# Shaping a nanobody against a tautomerase-like protein

The target is a bacterial protein containing a 4-oxalocrotonate tautomerase-like domain. The site spans two helical stretches and a nearby loop, where small nonpolar side chains lie among charged ones. Every structure and outcome here is a prediction, and none rests on a binding measurement.

Target sequence: MPMIDVYATAGTFTDPHGLARSLADAVMAVEQVPDIAMFRKNTAAFVHELPSGAISNVDGDRDYVRVQVLTNAGALDRGKQIEVVRQLTDLIAEAGVPAERVWVLLTEAPEGGWGLEGHAHTNAELVAAARAELSAHRADAGR

Starting nanobody: EVQLVESGGGLVQAGGSLRLSCVASGITLGNNRLAWYRQPPGNERDWVATIFRDLTYYADSVKGRFTVSRDNAKNTLYLQMNSLEPEDTATYYCWDARNDIWGQGTLVTVSS

The predicted pose of the binder on its target:
Amino acid sequence: MPMIDVYATAGTFTDPHGLARSLADAVMAVEQVPDIAMFRKNTAAFVHELPSGAISNVDGDRDYVRVQVLTNAGALDRGKQIEVVRQLTDLIAEAGVPAERVWVLLTEAPEGGWGLEGHAHTNAELVAAARAELSAHRADAGR
Amino acid sequence: EVQLVESGGGLVQAGGSLRLSCVASGITLGNNRLAWYRQPPGNERDWVATIFRDLTYYADSVKGRFTVSRDNAKNTLYLQMNSLEPEDTATYYCWDARNDIWGQGTLVTVSS
Repeated sequence: MPMIDVYATAGTFTDPHGLARSLADAVMAVEQVPDIAMFRKNTAAFVHELPSGAISNVDGDRDYVRVQVLTNAGALDRGKQIEVVRQLTDLIAEAGVPAERVWVLLTEAPEGGWGLEGHAHTNAELVAAARAELSAHRADAGR
Repeated sequence: EVQLVESGGGLVQAGGSLRLSCVASGITLGNNRLAWYRQPPGNERDWVATIFRDLTYYADSVKGRFTVSRDNAKNTLYLQMNSLEPEDTATYYCWDARNDIWGQGTLVTVSS
């Protein structure tokens, strides 16, 4: 259920919504979670369009894109971290930004710090909720 | 107008192989998140395999036996099923997860 934040100068992307949807798809695919509504609804990306000149590295370069991925604690093992960075870099590059100007940074919420619908969920609570949805879906679909 | 059509199902003996096809019309599959599901007789649909771009993932019960792939030139999703077991008997469905579109299914029967 990651949250993805993209920071780029306004006008960098011709289809920001289409890009956001593709980034969310990519992270969900890398996680390999069941394709249920709970995960689809709560995996999202946000494109933050900044004014011209609001981005700089130490050398004063302006044309960078930063992607921040926030996950639950321990959601991505080392192989999945590598794959998220590759997939999101490639998607931004396909949208017209050279890969060498793309940063993909991964962060984790602390255990118990995942707030959905006013409840701060632990990983165990999220797994239990996902299993309950899978069980209800299986009972309905099997008839 | 928009549809997914599965084919390639049939009767096969245990240990055999089948290749399923899912042809899309009215949409382009492209790099969408696409999946195969199966519904065993009297049971719910179970996830089998997913492809997104160059990533592929499998349910534990089919890992090493099944391979999902796509051919964008033919707008077609494939499922290669090897070392089939009677427990693989099901109606197999393809799904464009991006657009939430299902095919009508193709029946696979694996006899012992």

Residues are numbered sequentially along each chain, without an antibody numbering scheme. Each trial mutates the template, meaning the best nanobody so far, and is compared with it.

## The helices and their charged flanks

What do F52L and R53M do in CDR2? F52 rests on the target's D25, A26 and A29, while R53 hydrogen-bonds to its Q87, lies against L91 and forms a salt bridge with E94.

The variant ranks far worse and cannot be placed reliably. Losing both a broad ring and a charge pair may loosen the hold on both helices.

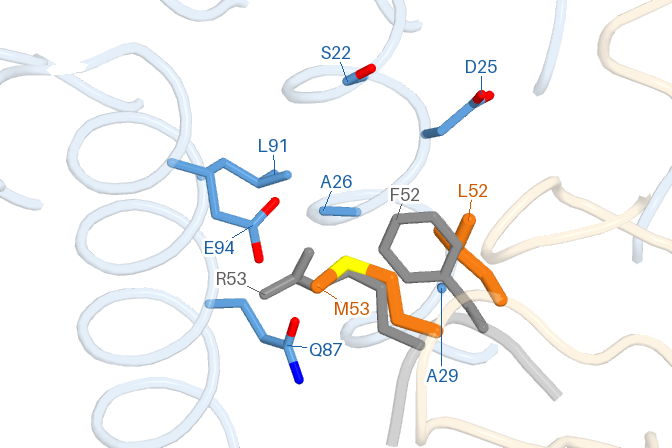
F52L and R53M near target A26, A29 and E94, with old side chains gray, new ones orange and target residues blue. The close-ups each come from a single predicted structure, whose polar contacts are dashed; the description keeps to bonds found in a majority of the models.

How does the design fare with R33Y and R98F? In CDR1, R33 forms salt bridges with the target's D25 and D35. In CDR3, R98 pairs with D25 too, and lies against the like-charged target R21, to which its backbone hydrogen-bonds.

Predicted affinity is lower, and the binding geometry is uncertain. Neutral rings probably leave the target's aspartates short of partners.

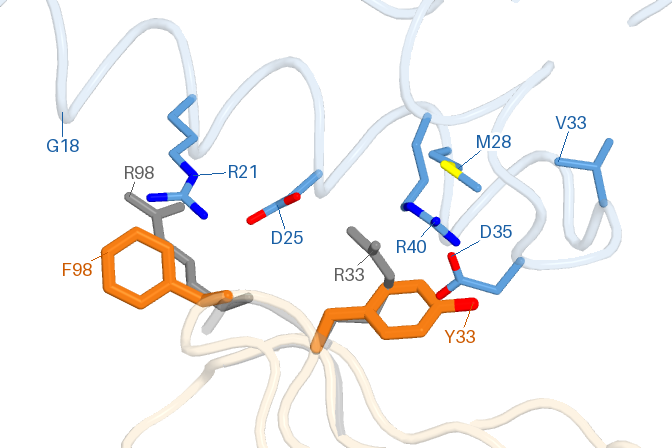
R33Y and R98F, laid onto the earlier design's pose, near target R21, D25 and D35.

What follows from R33L with F52Y? These replace the arginine bridging the target's D25 and D35 and the ring covering its A26 and A29.

Predicted affinity is much lower, with no dependable pose. Leucine cannot form salt bridges, whereas tyrosine keeps the ring, so R33L is the likelier cause, though it is not tested alone.

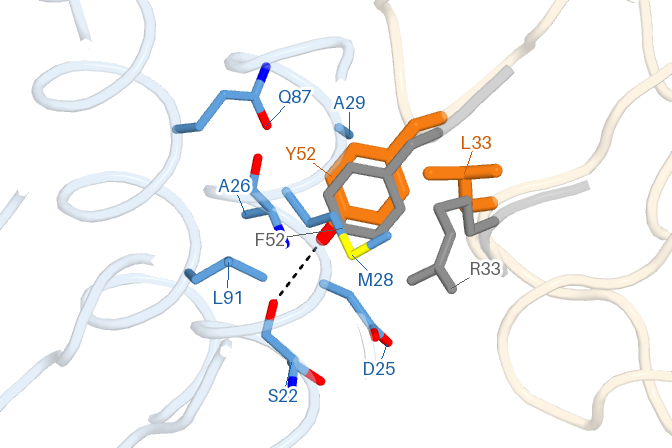
F52Y and R33L near target D25, A26 and A29.

What about Y57Q with R98I? Y57 lies against the target's A29 and Q32, and R98 against its R21 and D25.

This pair ranks worse, and its position on the target is unclear. An aromatic contact and a salt bridge are given up together, so either could matter.

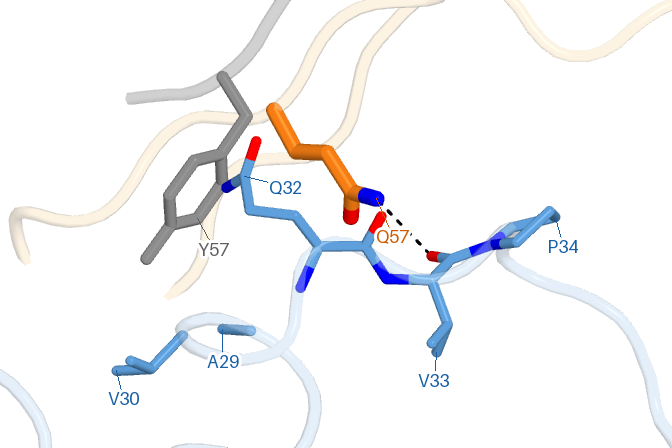
Y57Q near target A29 and Q32.

## CDR2 and the start of CDR3

What is the effect of L55I and A97S? L55 sits among the target's A29, V30, E83 and Q87, while A97 only grazes its D35.

The design ranks better and becomes the template. I55 keeps these contacts except E83, and S97 makes a backbone hydrogen bond to target R21, although the nanobody's R33 loses its bridge to D25. Isoleucine may fit snugly between the helices, or serine may settle CDR3.

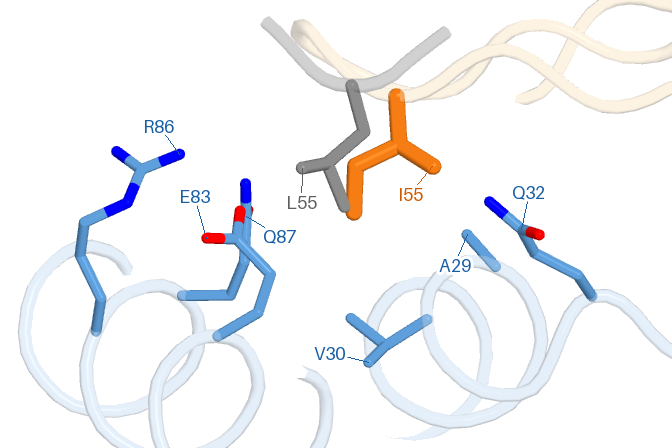
L55I near target A29, V30, E83 and Q87.

What happens with F52G and R53S? F52 covers the target's D25, A26 and A29, and R53 reaches its Q87, L91 and E94.

The result ranks far worse, without a trustworthy pose. Glycine and serine are probably too small to cover the alanines or reach the glutamate.

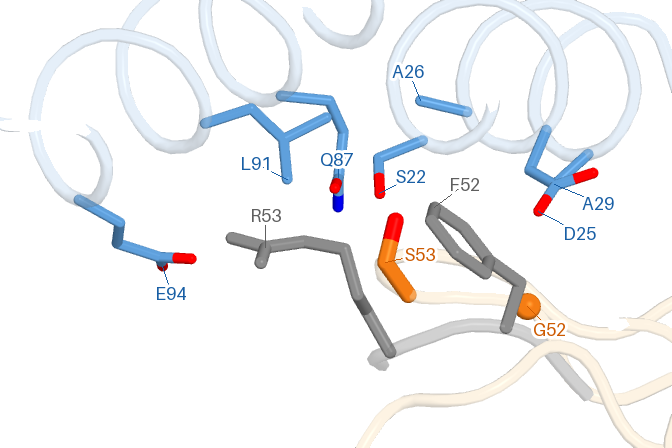
R53S and F52G, laid onto the earlier design's pose, near target A26, A29 and E94.

How do I55Q and W95L compare with the template? I55 nestles against the target's A29, V30 and Q87, and W95 leans on its R40.

Predicted affinity falls sharply, and the docking is uncertain. A polar amide may suit the alanine and valine poorly, while losing tryptophan could alter the support for CDR3.

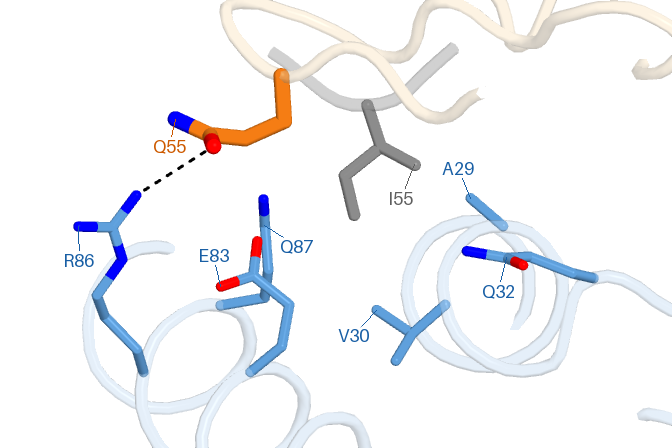
I55Q near target A29, V30 and Q87.

Where do F52Y and S97A leave the design? F52 lies over the target's D25, A26 and A29, and the backbone of S97 bonds to its R21.

It ranks about the same, so the template stays. Y52 preserves the packing and adds a hydrogen bond to the backbone of target S22, while A97 only brushes R21. The two effects may cancel. Tyrosine seems tolerable here, which strengthens the earlier suspicion of R33L.

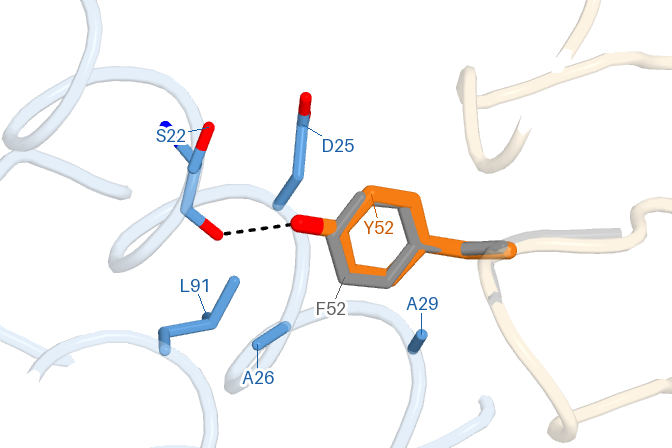
F52Y near target S22, D25, A26 and A29.

## The Q32 loop and the R21 patch

What comes of Y57T with R98Q? Y57 touches the target's A29 and Q32. In this template, R98 hydrogen-bonds to the target's G18, R21 and S22, with its charge close to that of R21.

Predicted affinity is essentially unchanged, and neither mutation is kept. T57 packs against target Q32 and hydrogen-bonds to it, and the neighbouring T56 backbone bonds to Q32 as well. Q98 scarcely meets R21, so a gain at the loop may offset a loss at the helix.

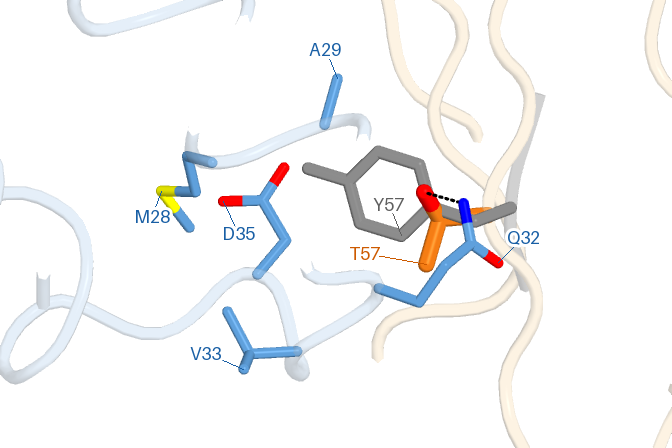
Y57T near target A29 and Q32.

How does the interface respond to D54T and R98E? D54 forms a salt bridge with the target's R86 and a hydrogen bond with Q87, despite the like-charged E83 nearby. R98 contacts the target's G18, R21 and S22.

This variant ranks far worse. T54 loses the bridge and hardly reaches Q87. E98 keeps the backbone bond to R21 but brings negative charge close to target D25. The lost attraction and new repulsion may both contribute.

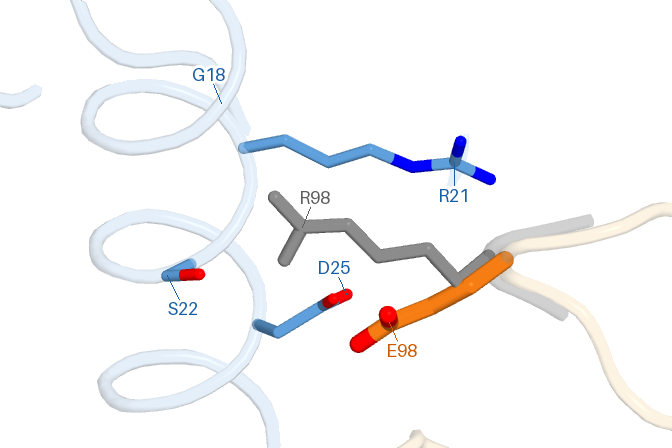
R98E near target R21, S22 and D25.

What do A35Y and Y57V change? The nanobody's A35 makes only slight contact with the target's D35, and Y57 rests on the target's A29 and Q32.

The ranking holds about level, and the template is retained. Y35 packs against target D35, V57 keeps the tyrosine's partners, and T56 gains a backbone bond to Q32. The nanobody's R33 trades its D35 salt bridge for a bond to the D25 backbone, while its Y37 and W95 lose contacts with target D35 and R40. Gains and losses appear to balance.

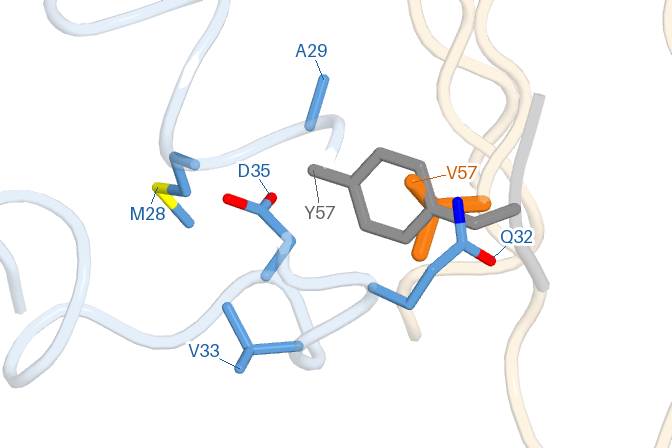
Y57V near target A29, Q32 and D35.

What does Y57T do alongside D100M? Y57 contacts the target's A29 and Q32, whereas D100 has no lasting contact with the target.

Predicted affinity is higher, and both mutations enter the template. T57 and the T56 backbone again hydrogen-bond to target Q32, although Y37, W95 and R98 each lose a contact. M100 makes no steady contact either, so the contacts cannot explain any part it plays. The Q32 bonds plausibly help, but Y57T is never tested alone.

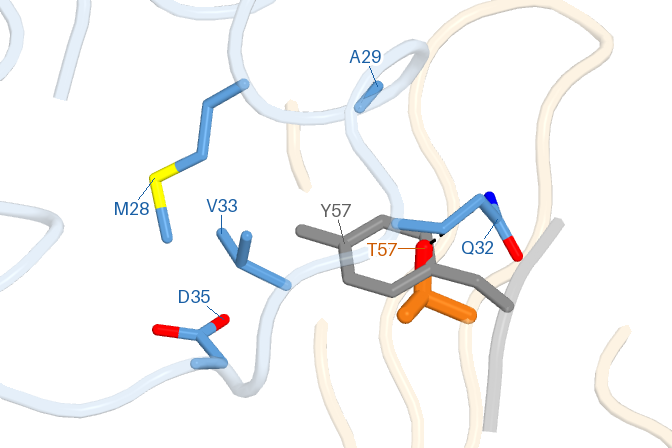
Y57T beside target Q32 and V33.

## CDR2 and the D25 helix

What results from F52R and D54K? F52 now covers the target's S22, D25, A26 and A29, and D54 pairs with its R86 and Q87.

The design ranks far worse and has no well-defined pose. Although acidic target residues lie nearby, arginine probably covers the alanines poorly, and lysine could repel R86.

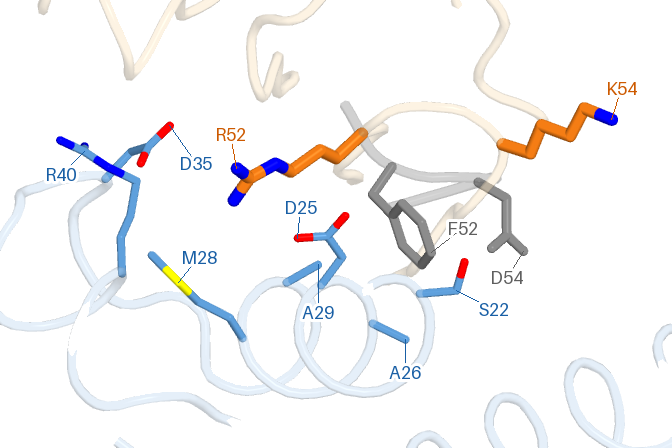
F52R and D54K, with target D25, A26 and A29.

How do F52S and I55L fare? F52 spans the target's helix from S22 to A29, and I55 touches its A29 and Q87.

Predicted affinity is far lower, and placement is unreliable. Leucine at 55 was accommodated in the starting design, so the missing ring at 52 is the more likely cause.

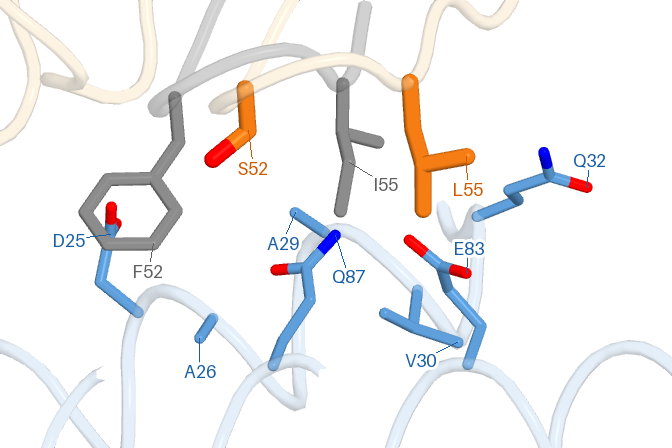
I55L and F52S near target A26, A29 and Q87.

What happens with T56I and R98Y? T56 bonds to the target's Q32 through its backbone. R98 currently contacts the target's R21 and S22 and forms a salt bridge with D25.

The variant ranks better, and both mutations are carried forward. I56 keeps the backbone bond, while Y98 packs against R21 and D25 and hydrogen-bonds to D25. Tyrosine may satisfy the aspartate without repelling the arginine, though I56 could also contribute. Phenylalanine, tried earlier with R33Y, lacks that hydroxyl.

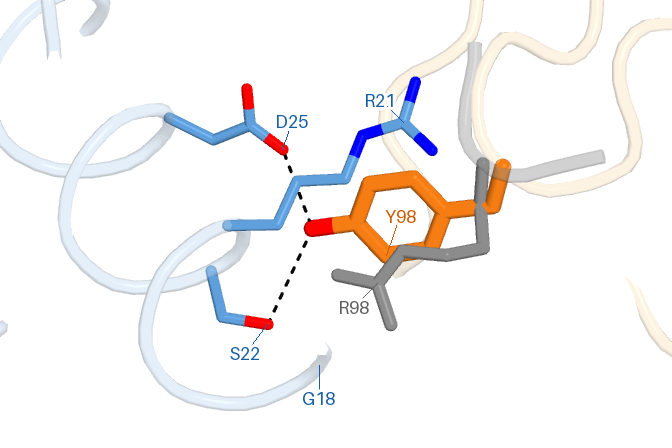
R98Y near target R21, S22 and D25.

## The whole interface

The best design carries L55I, T56I, Y57T, A97S, R98Y and D100M. It ranks far better than the start, and its interface is predicted with moderate confidence.

Final nanobody: EVQLVESGGGLVQAGGSLRLSCVASGITLGNNRLAWYRQPPGNERDWVATIFRDIITYADSVKGRFTVSRDNAKNTLYLQMNSLEPEDTATYYCWDSYNMIWGQGTLVTVSS

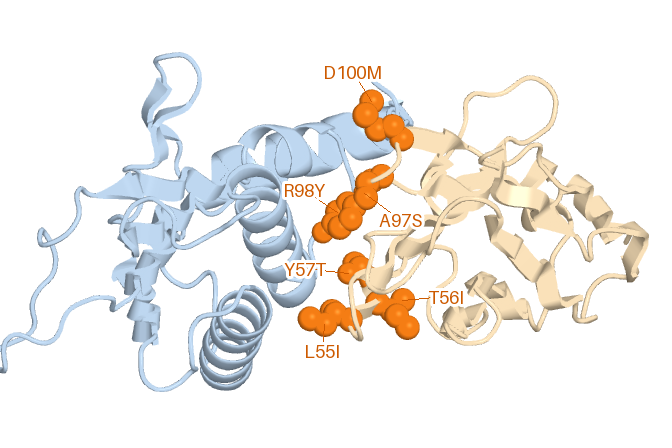
The final complex, with the target pale blue, the nanobody pale orange and side chains that differ from the start as orange spheres.

The predictions favor a nonpolar centre on the nanobody, with an aromatic ring at 52 over the target's A26 and A29 and a branched hydrophobic side chain at 55 between the helices. Around it, they favor matched charges: R33 facing target D25 and D35, R53 facing E94, and D54 facing R86. At the edges, T57 and the backbone of 56 hold target Q32, while S97 and Y98 engage R21 and D25.

Because the mutations come in pairs, individual roles remain inferences. Within that limit, the predictions argue against losing the ring at 52, making 55 polar, removing the charges at 33, 53 or 54, and placing an acid at 98 beside the target's D25.